User: The target is a phosphotyrosine protein phosphatase I domain-containing protein from Clostridiaceae, and the binder is a nanobody.

Target sequence: MIGCLERFEEYRIMDQIIFVCTGNTCRSPMAEGLFRALDGEARTGLTAQSAGLFAHDGLPASENAVKAAAELGADLSQHHARQLTPEMAKEAKYLVCMTAAHYDRLVEALPWAEDKVFTLSPVDVADPFGGDLATYRACAAQLKDAVGALIGNLEKGRA

Starting nanobody: QVQLVESGGGLVQAGGTLKLSCAASGSISDFNRMAWYRQAPGKQRELVASITSNGTTNYADSVKGRFTISKDNAENTLYLRMNSLKPEDTAVYYCKARNGYGILSDKYWGQGTQVTVSS

Modelled complex:
């Protein structure tokens, strides 16, 4: 009985990591997909999601993001953009921003969430929007390295 | 391990002024961000003001123009000057510091100091 309640509470509070950028069509979908492609969900016990600070719900990932991520083993073909909501932030265990500016904006909007808001890496991930495929490939490579380091850090924190 | 200790709270009449201090046991120049939070009974903890290592400040709308956050790196102390206090400012005030924005960055909280504003 008690063990069932603990498992129910753990299941009900599914641990999520949400990658956050502006529009949720370029950087954060690639980060989400790369997290999965690097086996991050099994390695960390977190379910990967992504959202935008100013997203148009339902938009697909940009064509170049889909192509660049696919070259690295991440499938974004079914991605649909969504606006980050306070309810999503409450449910998330971690909110991981692509830039320091995203971090500041998110904390200003949802100050109670600051303890779970982080940046992906010390180096901002520049917005590839409007760039060519080579620009998206460089962004995806940067994201793969940063997401790989994040997964490693999360594994150490679990130990 | 850095400890943060708040002081300067107390009872004050509406319209009054208080200055909160947060003394750190180590160097505050190593923190990327320091902040004051507050929590009133039955409410969620809320950000009041923050300051970055470069001196950039941010304030909650409810305190903008009345409160001033500052720090003194030589004294390893964070301050909150609170002017024109209102009963709605009644809360426990907490000092917080972070040494980075990454997921393994250290976060430090003080134990809090009570501020009570009487009408």
């Amino acid at each position: 009985m008690i063990g069932c309640l603990e498992r129910f509470e753990e299941y009900r509070i599914m641990d999520q990591i949400i990658f956050v950028c502006t529009g949720n069509t370029c950087r954060s979908p690639m980060a989400e997909g790369l997290f999965r492609a690097l086996d991050g969900e099994a390695r960390t016990g977190l379910t990967a999601q992504s959202a935008g600070l100013f997203a148009h719900d339902g938009l697909p990932a940009s064509e170049n993001a889909v192509k660049a991520a696919a070259e690295l083993g991440a499938d974004l073909s079914q991605h649909h953009a969504r606006q980050l909501t306070p309810e999503m932030a409450k449910e998330a265990k971690y909110l991981v921003c692509m830039t320091a500016a995203h971090y500041d904006r998110l904390v200003e909007a949802l100050p109670w969430a600051e303890d779970k808001v982080f940046t992906l890496s010390p180096v901002d991930v520049a917005d590839p929007f409007g760039g060519d495929l080579a620009t998206y490939r460089a962004c995806a490579a940067q994201l793969k390295d940063a997401v790989g380091a994040l997964i490693g850090n999360l594994e150490k924190g679990r130990a | 391990q850095v400890q943060l200790v708040e002081s300067g709270g107390g009872l004050v009449q509406a319209g009054g002024t208080l200055k909160l201090s947060c003394a750190a046991s180590g160097s505050i120049s190593d923190f990327n961000r320091m902040a004051w939070y507050r929590q009133a009974p039955g409410k969620q903890r809320e950000l009041v003001a923050s300051i970055t290592s470069n001196g950039t400040t941010n304030y909650a709308d409810s305190v903008k123009g009345r409160f001033t956050i500052s720090k003194d790196n030589a004294e390893n102390t964070l301050y909150l000057r609170m002017n024109s206090l209102k009963p709605e400012d009644t809360a426990v005030y907490y000092c917080k510091a972070r040494n980075g924005y990454g997921i393994l960055s250290d976060k430090y909280w003080g134990q809090g100091t009570q501020v009570t504003v009487s009408s």

How does this design sit?

Advisor: All structures and binding effects here are model predictions, and experiments might show something different. Numbering runs sequentially along each chain, not by an antibody scheme.

The nanobody meets an acidic patch, where its Arg33 forms salt bridges with target Asp104 and Glu114, and its Lys96 with Glu114 and Asp115. Framework Tyr37 hydrogen-bonds to Glu114, and framework Leu47 rests on target Pro111. In CDR3, Tyr101 pairs backbone to backbone with target Thr119, while Ile103 nestles among target Tyr94, Phe118, Leu150 and Leu154.

User: What does N58D do in CDR2?

Advisor: Predicted binding is reduced. Binder Asn58 lies against target Glu108, so aspartate probably brings like charges together. The mutant cannot be placed reliably, leaving its contacts unknown.

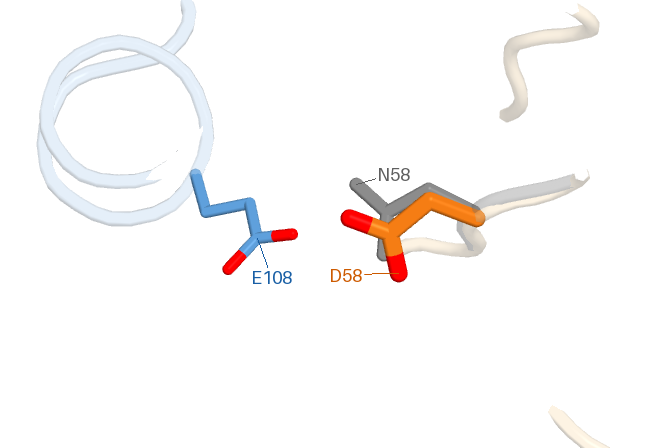
N58D laid onto the earlier pose near Glu108, with the old side chain gray, the new one orange and target residues blue. The close-ups each come from a single predicted structure, whose polar contacts are dashed; the text follows the consensus of the predictions, so the two can differ.

User: And R33F in CDR1?

Advisor: Predicted binding is essentially unchanged. The salt bridges to target Asp104 and Glu114 give way to a ring lying against Val107 and Glu114. That packing, with new contacts from binder Thr56, Asn58 and Arg98, may offset the lost charge. Arg33 stays.

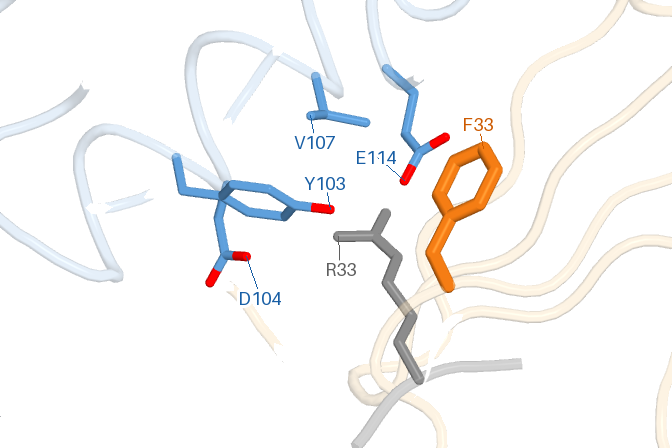
R33F beside target Tyr103, Asp104, Val107 and Glu114.

User: What about N58M with K107E?

Advisor: The modelled interface deteriorates, and no dependable pose emerges. Binder Asn58 originally touches target Glu108, and binder Lys107 hydrogen-bonds to the backbone of Asp115. Glutamate there could be repelled by the acidic patch, but either substitution might be responsible.

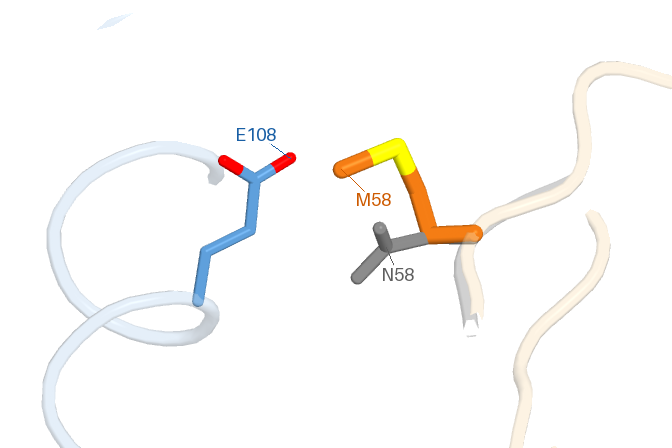
N58M laid onto the earlier pose near target Glu108.

User: How does Y101V fare?

Advisor: The predicted effect is negative. Binder Tyr101 leans on target Tyr103 and Thr119, and short, branched valine may be unable to replace that packing. This is an inference, since the mutant's placement is uncertain.

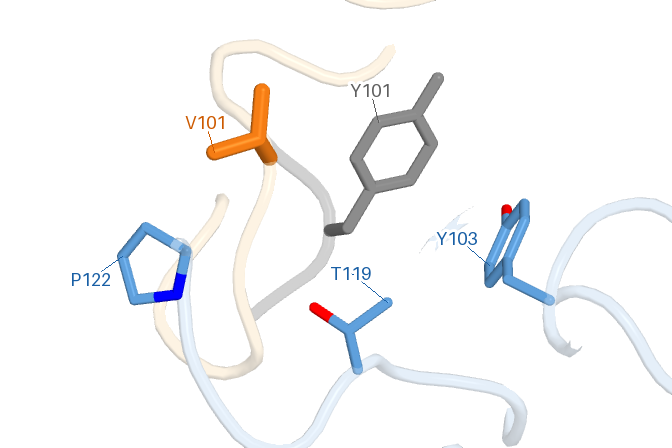
Y101V laid onto the earlier pose near target Tyr103, Thr119 and Pro122.

User: What happens next door with G102F?

Advisor: Predicted binding stays about the same. Binder Gly102 only grazes target Phe118 and Thr119, whereas phenylalanine reaches the loop of Leu120, Ser121 and Pro122. The extra contact brings no clear benefit, so the starting design remains the best design so far.

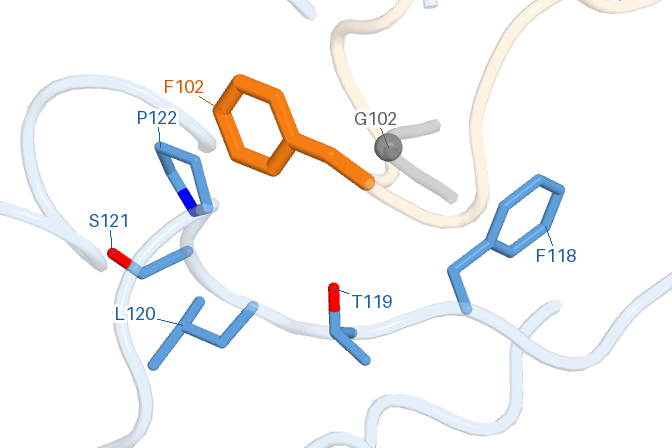
G102F beside target residues Phe118 through Pro122.

User: And R33K together with L104F?

Advisor: The modelled interface holds level. Binder Lys33 keeps the salt bridge to target Asp104 but loses the one to Glu114. Binder Phe104 retains leucine's contact with target Asn153 and adds Leu154. These changes may cancel, or each may matter little. Neither is kept.

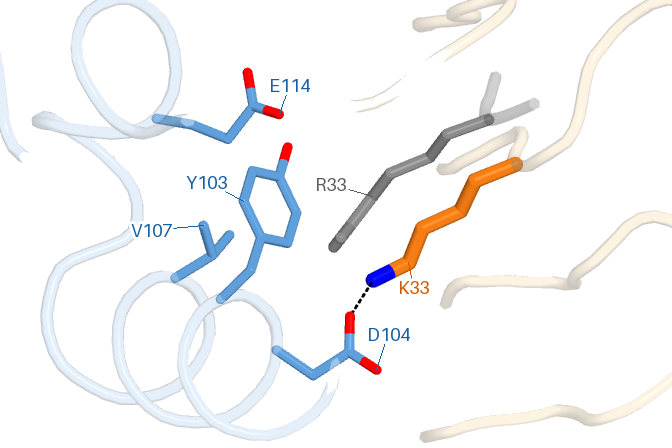
R33K beside target Tyr103, Asp104, Val107 and Glu114.

User: What does N58H do?

Advisor: The predicted effect is neutral. Histidine only brushes target Glu108, while binder Arg98 gains contact with target Phe118. Asparagine's packing thus looks dispensable, which suggests that aspartate's trouble is its charge. Asn58 stays.

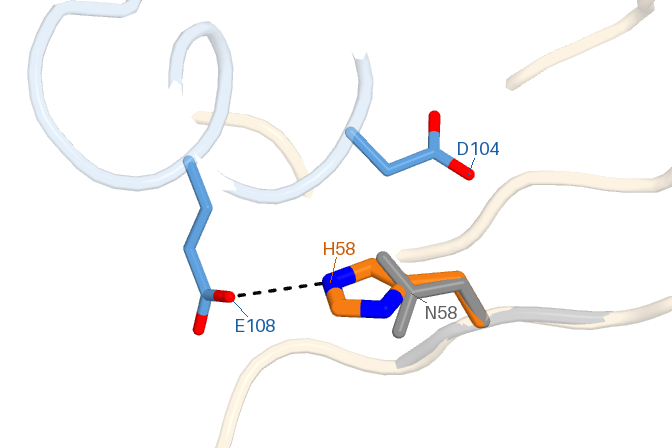
N58H near target Asp104 and Glu108, with the old binder laid onto the new pose.

User: How about G102T?

Advisor: Predicted binding is improved. Threonine settles against target Ser121 and Pro122, although binder Ile103 loses touch with target Leu150. Phenylalanine reaches this loop too without helping, so threonine's compact, branched shape may fit better or steady CDR3. This mutant becomes the best design so far.

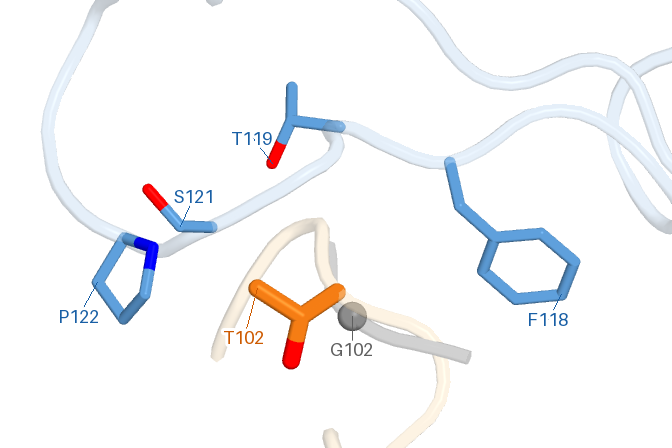
G102T beside target Phe118, Thr119, Ser121 and Pro122.

User: On that background, what about T52S with R98F?

Advisor: The predicted effect is negative, and the pose becomes unreliable. Binder Thr52 makes only glancing contact with target Asp104. Binder Arg98 hydrogen-bonds to target Tyr103, pairs with Glu114 and lies against Phe118. Phenylalanine cannot supply those polar interactions, a plausible cause, though this mutant does not separate the substitutions.

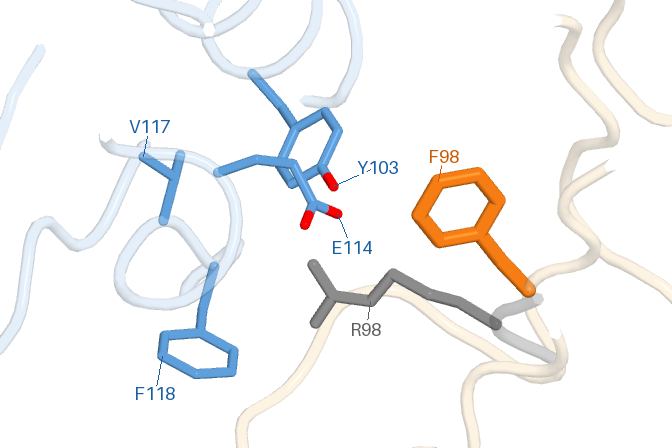
R98F beside target Tyr103, Glu114, Val117 and Phe118.

User: And K107R?

Advisor: Predicted binding hardly moves. Arginine preserves the positive charge and the hydrogen bond to the backbone of target Asp115, while giving up lysine's contact with Phe118. Either basic residue seems to serve, and Lys107 is retained.

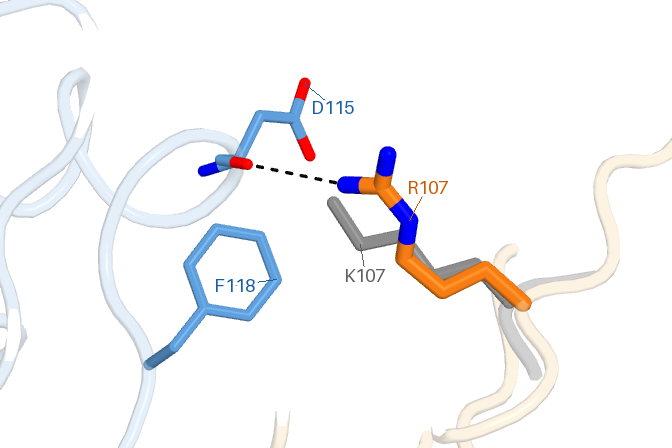
K107R beside target Asp115 and Phe118.

User: What does Y101R do?

Advisor: The modelled interface improves. Like tyrosine, arginine lies along target Ala100, Tyr103 and Thr119 and keeps the backbone hydrogen bond to Thr119. It also adds a salt bridge to target Asp104, so its length and charge may both help. Elsewhere, binder Arg98 gains a hydrogen bond to the Glu114 backbone, and binder Asn58 leaves Glu108. Arg101 is carried forward.

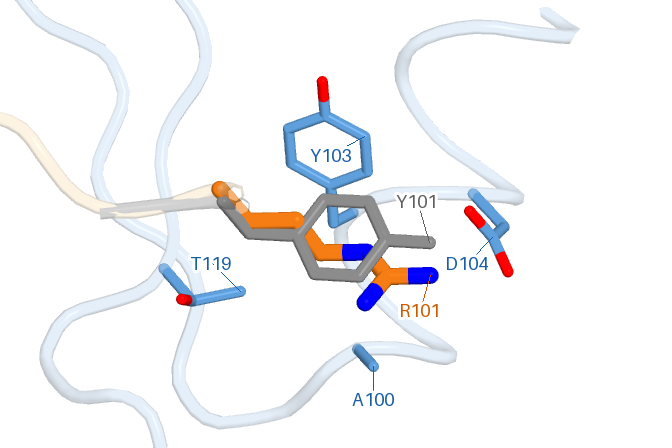
Y101R beside target Ala100, Tyr103, Asp104 and Thr119.

User: What about F31L with T56K?

Advisor: Predicted binding is improved. Binder position 31 has no lasting target contact before or after, whereas Lys56 makes a salt bridge to target Glu108 that threonine lacks. Binder Tyr37 and Leu47 gain packing against Glu114, and Ile103 regains Leu150, while Arg98 and Arg101 lose their salt bridges. The new charge pair is an appealing explanation, but neither substitution is tested alone. Both enter the best design so far.

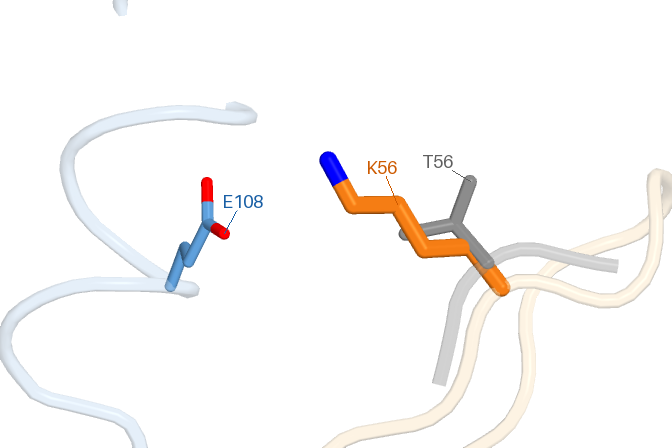
T56K beside target Glu108.

User: And R101F?

Advisor: The predicted effect is strongly positive. Phenylalanine keeps the contact with target Tyr103 and the backbone bond to Thr119, but gives up packing against Ala100 and Thr119. Arginine's salt bridge is already gone in this background, so a nonpolar ring may suit Tyr103 better.

Binder Arg33 and Tyr37 also gain hydrogen bonds to the backbones of target Val117 and Asp115, respectively, and Lys56 lies more snugly against Glu108. Better overall seating may contribute, since the local contacts alone do not explain so large a gain. Phe101 is kept.

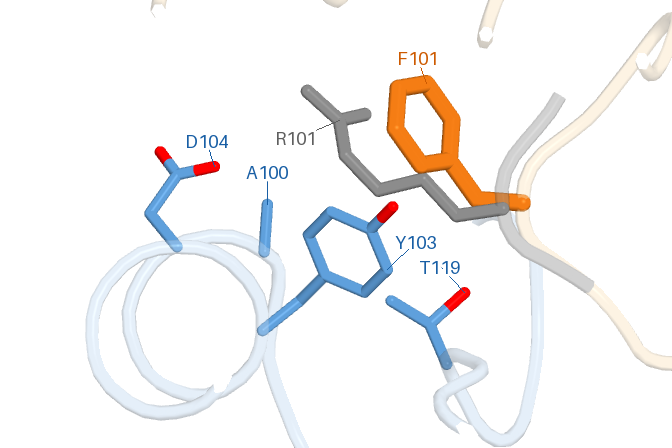
R101F beside target Ala100, Tyr103, Asp104 and Thr119.

User: What happens with S50G?

Advisor: The modelled interface deteriorates sharply. Binder Ser50 only skims target Val107 and Glu114, yet with glycine those contacts fade and the pose shifts. Binder Arg33 loses its hydrogen bonds to the backbones of Glu114 and Val117, and Tyr37 loses its bond to the Asp115 backbone. Binder Arg98 picks up target Tyr103 and Glu114, apparently without compensating. Serine may support its neighbours or keep its strand firm, and it stays.

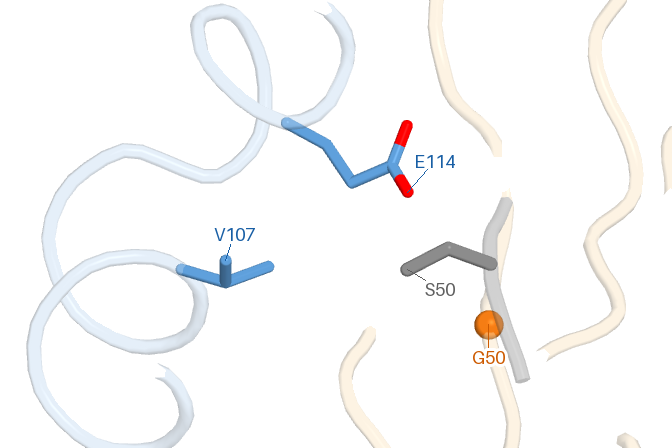
S50G beside target Val107 and Glu114.

User: And R98Q?

Advisor: Predicted binding is greatly reduced. Binder Arg98 rests against target Phe118, while the shorter, neutral glutamine only grazes Tyr103. The nanobody shifts, and its Arg33 loses hydrogen bonds to target Tyr103 and the backbones of Glu114 and Val117. Arginine's reach or charge probably helps hold this arrangement, so the substitution is rejected.

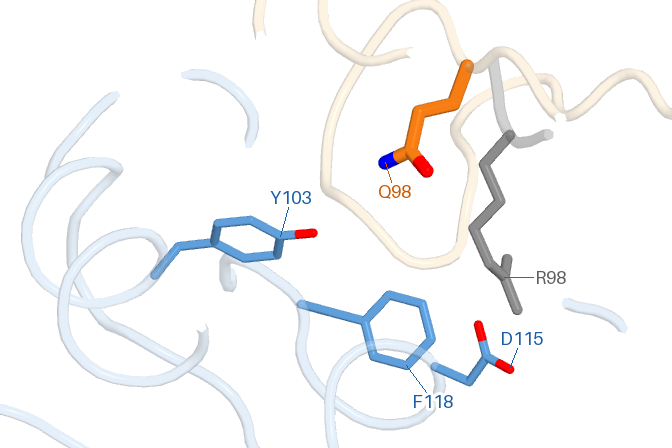
R98Q beside target Tyr103, Asp115 and Phe118.

User: Which design comes out best overall?

Advisor: The one carrying F31L, T56K, Y101F (reached by way of arginine) and G102T. Its predicted binding is far better than the start's, and its interface is modelled with confidence.

Final nanobody: QVQLVESGGGLVQAGGTLKLSCAASGSISDLNRMAWYRQAPGKQRELVASITSNGKTNYADSVKGRFTISKDNAENTLYLRMNSLKPEDTAVYYCKARNGFTILSDKYWGQGTQVTVSS

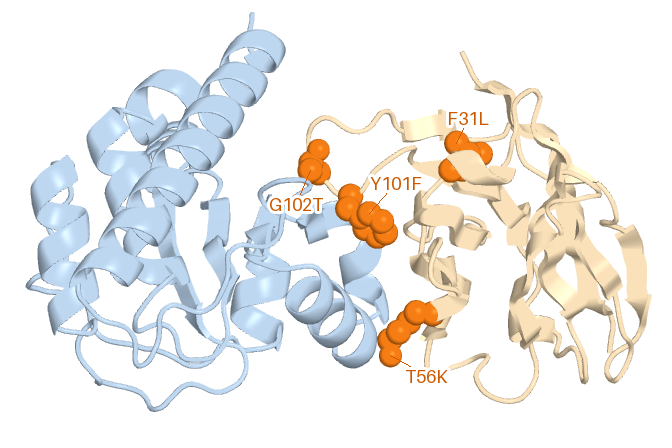
The whole final complex, with the target pale blue, the binder pale orange and side chains that differ from the start as orange spheres.

User: So what does this target want from a binder?

Advisor: The predictions favor positive charge facing its acidic patch: binder Lys56 at Glu108, Arg33 and Lys96 at Glu114, and Lys96 and Lys107 at Asp115. Binder Tyr37 adds hydrogen bonds there, and Leu47 covers target Pro111 and Trp112. Arginine also serves at 107, and position 33 tolerates phenylalanine in the starting design, so not every salt bridge is essential.

In CDR3, they favor a large side chain at 101, preferably phenylalanine, against target Tyr103, with its backbone paired to Thr119. Compact threonine suits 102, beside target Ser121 and Pro122. Binder Ile103 fills the hydrophobic patch around target Phe118, though no alternative is tested.

Binder Ser50 and Arg98 are worth preserving despite their modest direct contacts, because the modelled pose appears to depend on them. The predictions argue against aspartate at 58 and, less certainly, glutamate at 107, and against valine at 101, glycine at 50 and glutamine at 98.